# Nanobody substitutions against a Lachnospiraceae nucleotidyltransferase domain-containing protein

Target, a nucleotidyltransferase domain-containing protein from Lachnospiraceae: MTAQVSKIVENDFRKRLERVLYLIESYGIRYSEIGVFGSYARNDYVAASDIDLCIITDYRPGLKVSGSLREDAEELNVDIVWITPDSFQNSDSRFMTNIRKDYRRVA

Starting nanobody, numbered sequentially along the chain: EVQLVESGGGLVQAGESLRLSCAASGSISRILSMGWYRQPPGKQREGVAAIGLNGREIYAESVKGRFAISKANAKNTVYLQMNSLRPEDTAVYYCKVVDEESIYWGQGTQVTVSS

A model of the two together, with the target as the first chain:
Amino acid sequence: MTAQVSKIVENDFRKRLERVLYLIESYGIRYSEIGVFGSYARNDYVAASDIDLCIITDYRPGLKVSGSLREDAEELNVDIVWITPDSFQNSDSRFMTNIRKDYRRVA
Amino acid sequence: EVQLVESGGGLVQAGESLRLSCAASGSISRILSMGWYRQPPGKQREGVAAIGLNGREIYAESVKGRFAISKANAKNTVYLQMNSLRPEDTAVYYCKVVDEESIYWGQGTQVTVSS
């Protein structure tokens, strides 16, 4: 039972990731890379966890597009963070350092 | 005002092909992406294929190798070539177009694949 639930949870998270990557393309988002961080990237997530996803781009969409993407992602329990390439490479903030530490590129 | 005109749906037998099209017209800004979602009977709407401004294509795993998306740049038209159709491809297919200002959805076209 527990092993099957873990496998079901793993498959569910992979499907969520696949779906949100599709959403990002379907909204026409221009990006340098997309990655995950946090518990999903560390592989220490539980069934109730969100996927923390960052879009690395200089080209944030307008409010209607970004708002619609956020709403669709929320239905998948995916939290989107927007990061510029310069900040991702060069910022020494604790926030950015923690993201880079866990970061796993997915697109 | 923006209008999406979808066509190409219908009833076919398993293994056959269909080609969907969706033409965007009206007061459209620069198109950033065009693509297709589908809603199978009794299921949630799911992504099928999309093509972006830079020509990058993305496909759902269930359709890779069977479906091909393309666009006609001057006509604001996106196409979905659906080969080797299966009964599980039966759905209402919806065109989605994103421009710099907004998101537009087609009214949907029925595709039914019989065994």

All structures and outcomes here are computed predictions, and none has been tested experimentally.

## CDR3 and the other binding loops

The first mutant combines E100Q and S102D in the binder's CDR3, where Glu100 has no steady target contact and Ser102 rests against target Lys64. It comes out far ahead of the start in the prediction, and both substitutions are kept. Gln100 hydrogen-bonds to the backbone of target Arg60, lies against Pro61 and pairs backbone to backbone with Gly62, while Asp102 forms a salt bridge with Lys64. Elsewhere, binder Leu32 reaches target Gly28 and some framework contacts with target Tyr22 disappear. Either substitution, or both, could account for the gain.

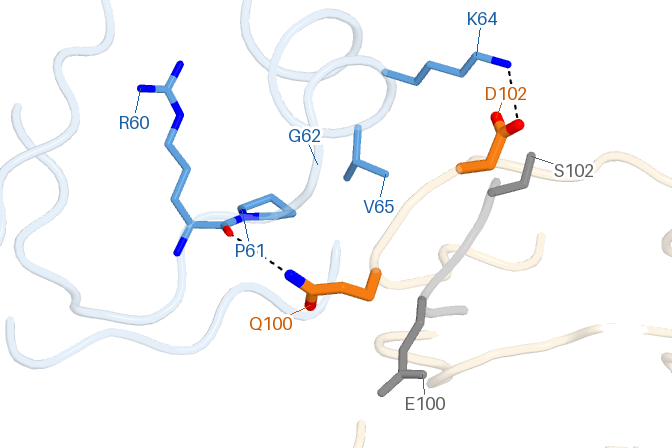
E100Q and S102D near target Arg60, Pro61, Gly62, Lys64 and Val65, with old side chains in gray, new ones in orange and target residues in blue. Dashes in these pictures mark polar contacts in a single prediction; the text follows the consensus of the predictions, so the two can differ.

E57T replaces a CDR2 glutamate that has no lasting contact with the target. The mutant ranks about level with the best design so far and is not kept. Thr57 makes no steady contact either, which probably explains the indifference.

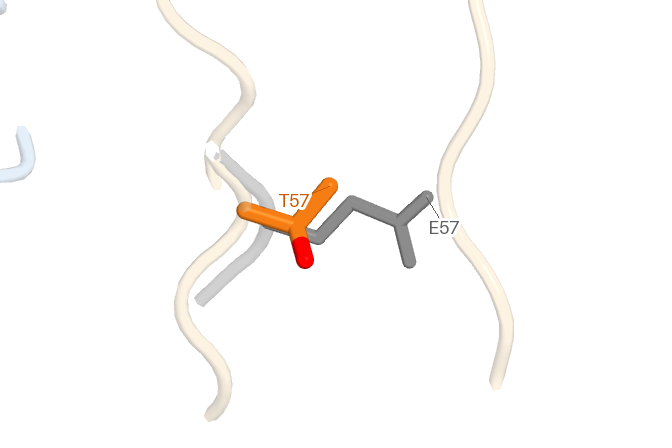
E57T, with no target residue close enough to be drawn.

In CDR1, L32I alters the leucine that lies against target Gly28. This mutant scores far below the best design so far. The model cannot place it reliably on the target. Glycine leaves its backbone exposed to close packing, and isoleucine, which branches nearer its own backbone than leucine does, may fit that surface poorly.

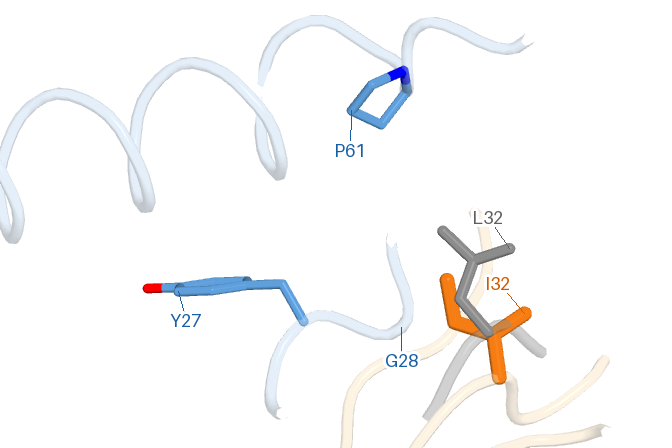
L32I beside target Tyr27, Gly28 and Pro61.

D102N removes the charge from the binder aspartate that touches target Lys64 and forms a salt bridge with it. The substitution is predicted to diminish binding greatly. Asn102 makes only a hydrogen bond to the lysine, and binder Leu32 loses target Gly28. Because asparagine and aspartate are nearly the same size, the negative charge is probably what matters.

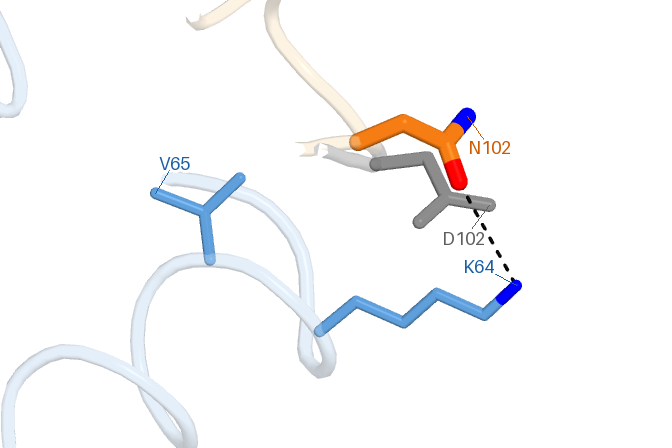
D102N beside target Lys64 and Val65.

## CDR2 and the target helix around Tyr22

Y59M replaces a binder tyrosine that only grazes target Tyr22. The ranking is essentially unchanged, and Tyr59 stays. Methionine makes similarly faint contact, so the aromatic ring seems to contribute little.

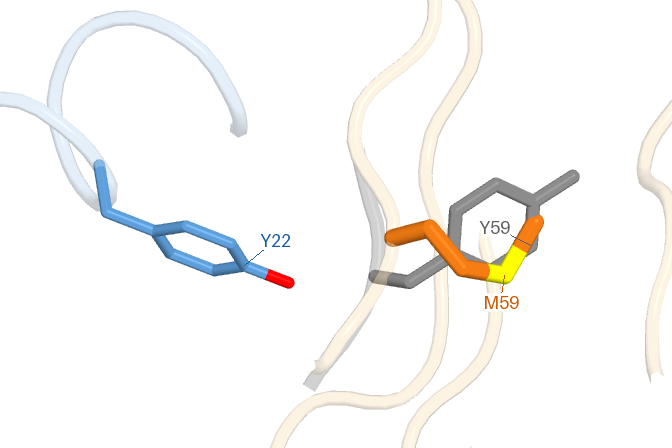
Y59M beside target Tyr22.

I58V shortens the binder isoleucine that sits against target Tyr22, Glu25 and Ser26. The mutant ranks higher and becomes the best design so far. Val58 touches the same helix residues, while binder Ser33 loses contact with target Tyr27. The smaller side chain may fit the helix more comfortably, but the contacts offer no clear explanation.

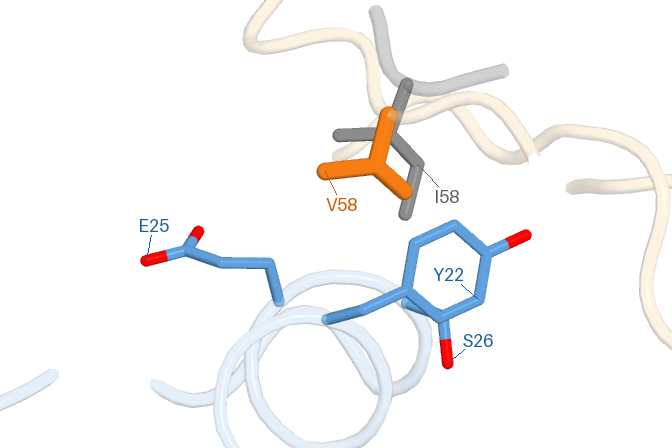
I58V against target Tyr22, Glu25 and Ser26.

## CDR1, CDR3 and the target loops at Gly28 and Pro61

Q100Y and E101Y put tyrosines into CDR3. Binder Gln100 hydrogen-bonds to the backbones of target Arg60 and Gly62, whereas Glu101 only brushes Gly62, Lys64 and Val65. The pair comes out far behind in the prediction. Tyr100 lies against Pro61 and retains the Gly62 bond but lacks the Arg60 bond, and Tyr101 remains marginal. Losing the glutamine amide is a plausible cause, although the second tyrosine may share the responsibility.

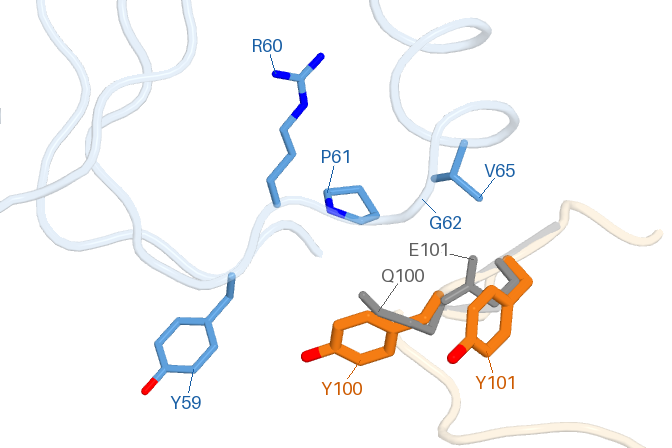
Q100Y and E101Y near target Tyr59, Arg60, Pro61, Gly62 and Val65.

L32F and S33I change adjacent CDR1 residues: Leu32 covers target Gly28, and Ser33 hydrogen-bonds to the backbone of target Ser26. The mutant ranks far lower than the best design so far. No dependable binding arrangement emerges. Isoleucine has no hydroxyl to donate a hydrogen bond, and both replacements add bulk near the target backbone, so either could be disruptive.

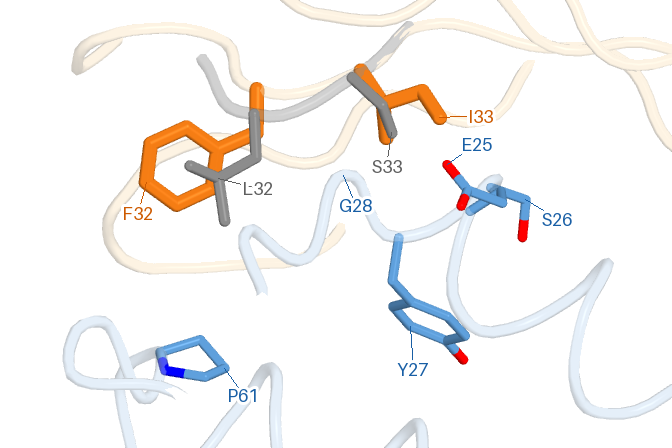
L32F and S33I near target Glu25, Ser26, Tyr27, Gly28 and Pro61.

The next mutant carries I28L in CDR1 and L53S in CDR2, at positions that have no steady contact with the target. It scores above the best design so far, and both substitutions are carried forward. Neither new residue gains a steady contact, although binder Asp102 now sits more snugly against target Lys64. An indirect effect on loop shape is possible, but it cannot be assigned to either substitution.

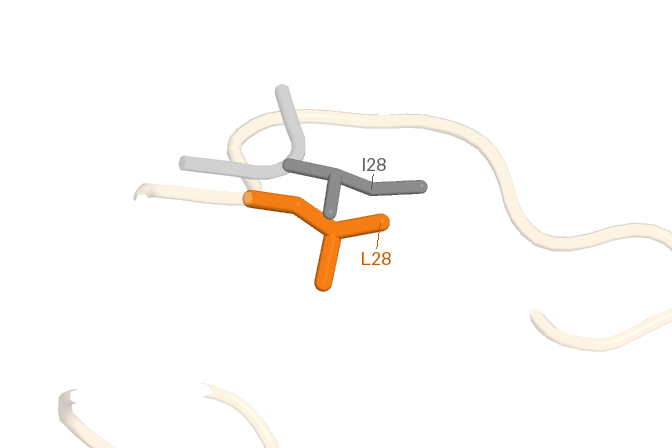
I28L, with no target residue close enough to be drawn.

R30K and L32Y are made together in CDR1. Binder Arg30 lies near the like charge of the target's own Arg30, and binder Leu32 rests on target Gly28. The combination is predicted to diminish binding sharply. Lys30 preserves the charge opposition, while Tyr32 touches both Gly28 and Pro61, and binder Gln100 loses its bond to target Arg60. The larger ring may disturb the neighbouring CDR3 contact, though its effect is not separated from that of the lysine.

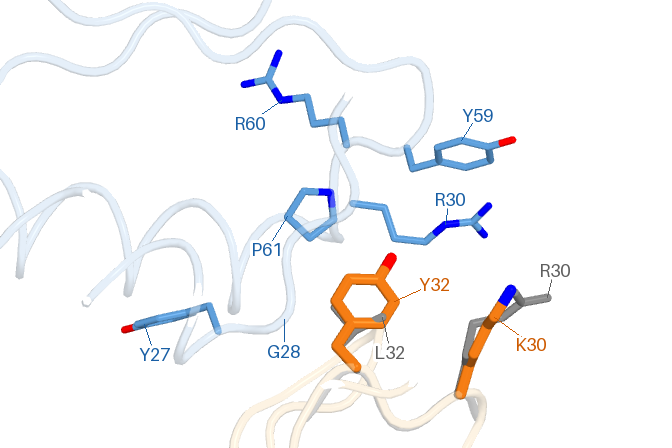
R30K and L32Y near target Tyr27, Gly28, Arg30, Tyr59, Arg60 and Pro61.

Q100E and E101D restore the original residue at binder position 100 and shorten its neighbour. Gln100 engages target Arg60, Pro61 and Gly62, while Glu101 sits at the fringe of the interface. This mutant ranks lower than the best design so far. Glu100 retains only the backbone bond to Gly62, and Asp101 hardly reaches the target. Glutamate cannot donate a side-chain hydrogen bond as glutamine can, which may explain the lost Arg60 bond, although E101D could also contribute to the decline.

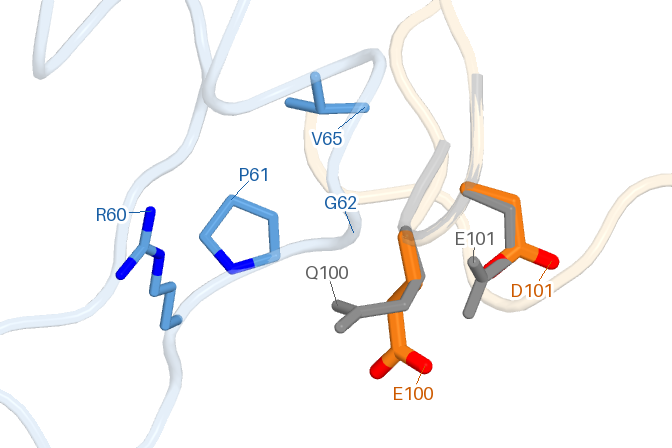
Q100E and E101D near target Arg60, Pro61, Gly62 and Val65.

S33D and D102E alter the binder serine bonded to the backbone of target Ser26 and the aspartate paired with target Lys64. In the prediction, the mutant falls far behind. Its position on the target is uncertain. Asp33 would bring a negative charge near the end of a helix, where backbone carbonyls are unfavorable partners, and Glu102 may be too long for the existing salt bridge geometry. Either could be responsible.

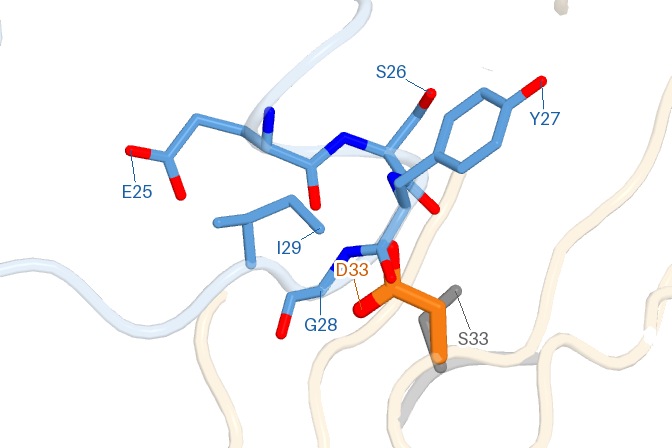
S33D, overlaid on the earlier design's pose, near target Glu25, Ser26, Tyr27, Gly28 and Ile29.

## Contacts along the helix from Tyr22 to Tyr27

A50Y enlarges a CDR2 alanine that sits against target Ser26. The mutant scores below the best design so far. Tyr50 still touches Ser26 and binder Ser33 regains target Tyr27, but binder Val58 loses target Glu25 and Ser26. The ring probably holds that part of CDR2 away from the helix.

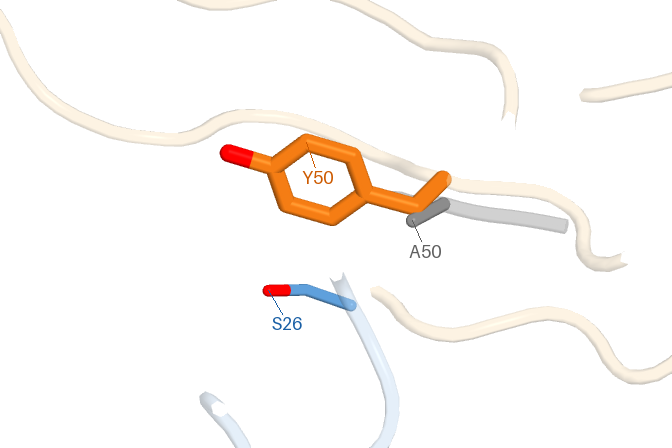
A50Y beside target Ser26.

V58A and I103H replace hydrophobic binder residues: Val58 contacts target Tyr22, Glu25 and Ser26, and Ile103 contacts target Tyr27 and Val65. Together they are predicted to diminish binding substantially. The model finds no reliable complex. Alanine may be too small to cover the helix, and histidine too polar for the Tyr27 and Val65 surface, but their effects cannot be separated.

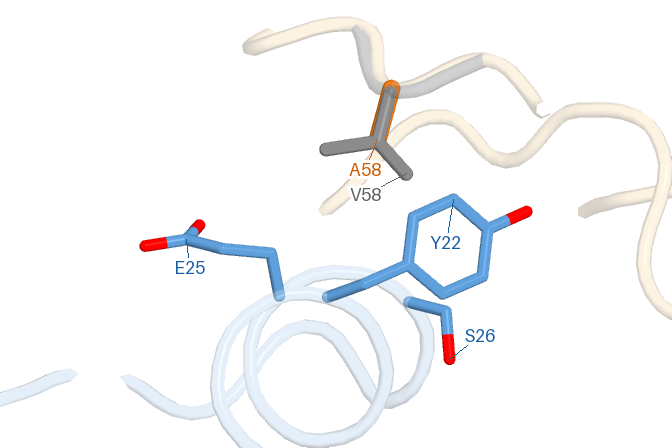
V58A, overlaid on the earlier design's pose, near target Tyr22, Glu25 and Ser26.

L32Y and S33K replace the binder leucine over target Gly28 and the serine bonded to target Ser26. This mutant ranks far lower. Its placement is too uncertain to read contacts from. Both new side chains are larger, so crowding against the target backbone is a reasonable inference.

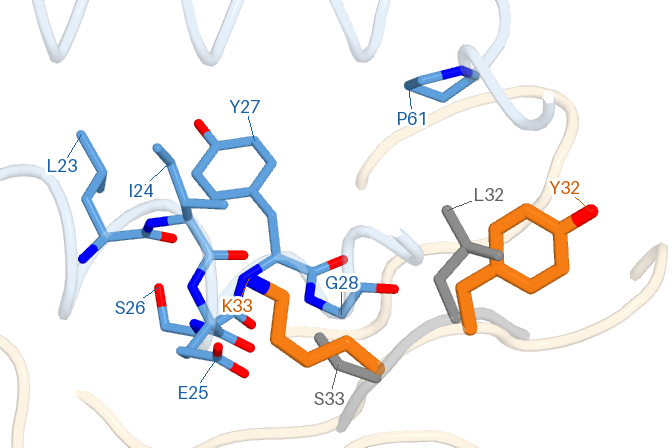
L32Y and S33K, overlaid on the earlier design's pose, near target Leu23, Ile24, Glu25, Ser26, Tyr27, Gly28 and Pro61.

L32I is paired with Y59N, changing the binder's Leu32, which rests on target Gly28, and Tyr59, which skims target Tyr22. The mutant comes out behind in the prediction. Ile32 only brushes target Tyr27, Gly28 and Pro61, Asn59 stays peripheral, and binder Ala60 gains a backbone hydrogen bond to target Tyr22. The weakened Gly28 contact agrees with the earlier result for L32I alone, although the contacts do not show why this loss is milder.

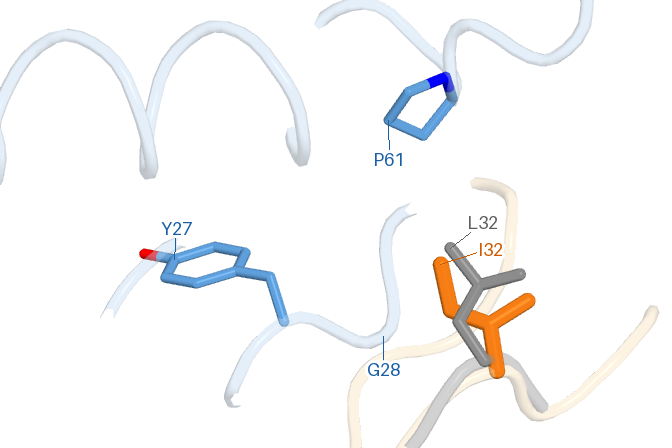
L32I near target Tyr27, Gly28 and Pro61.

## The interface as a whole

The best design overall carries I28L, L53S, I58V, E100Q and S102D. It ranks far higher than the start, and its interface is predicted with confidence.

Final nanobody: EVQLVESGGGLVQAGESLRLSCAASGSLSRILSMGWYRQPPGKQREGVAAIGSNGREVYAESVKGRFAISKANAKNTVYLQMNSLRPEDTAVYYCKVVDQEDIYWGQGTQVTVSS

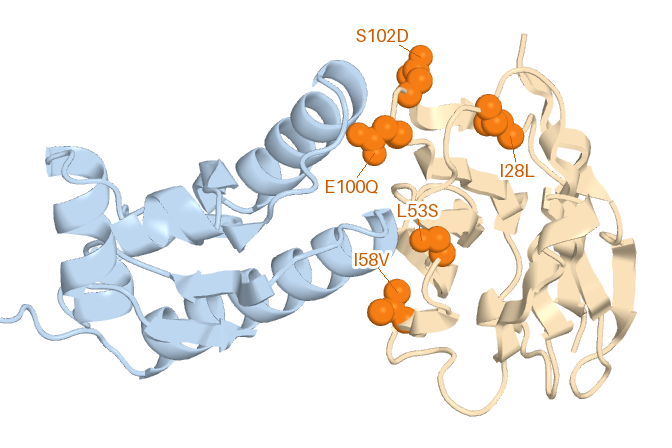
The final complex, with the target in pale blue, the binder in pale orange and the side chains that differ from the start as orange spheres.

In CDR3, the predictions favor a short, negatively charged side chain at position 102, with aspartate pairing with target Lys64. At position 100 they favor glutamine, whose amide suits the backbone of the Arg60 to Gly62 loop, although this position was only changed alongside others. Binder Val98 and Ile103 supply hydrophobic cover for target Tyr27 and Val65.

Along the target helix, the predictions favor compact binder residues: alanine at 50 against Ser26, valine at 58 against Tyr22, Glu25 and Ser26, and serine at 33 bonding to the Ser26 backbone. Binder Arg56, which was never varied, forms a salt bridge with target Glu25 and a hydrogen bond to target Tyr31. Leucine is preferred at binder position 32 over target Gly28, as every mutant replacing it ranks lower.

The clearest things to avoid, according to the predictions, are neutralizing Asp102, putting isoleucine at 32 and placing a large ring at 50. Paired substitutions also argue, less directly, against aromatics at 32, bulky or charged residues at 33, and shrinking Val58 while making position 103 polar.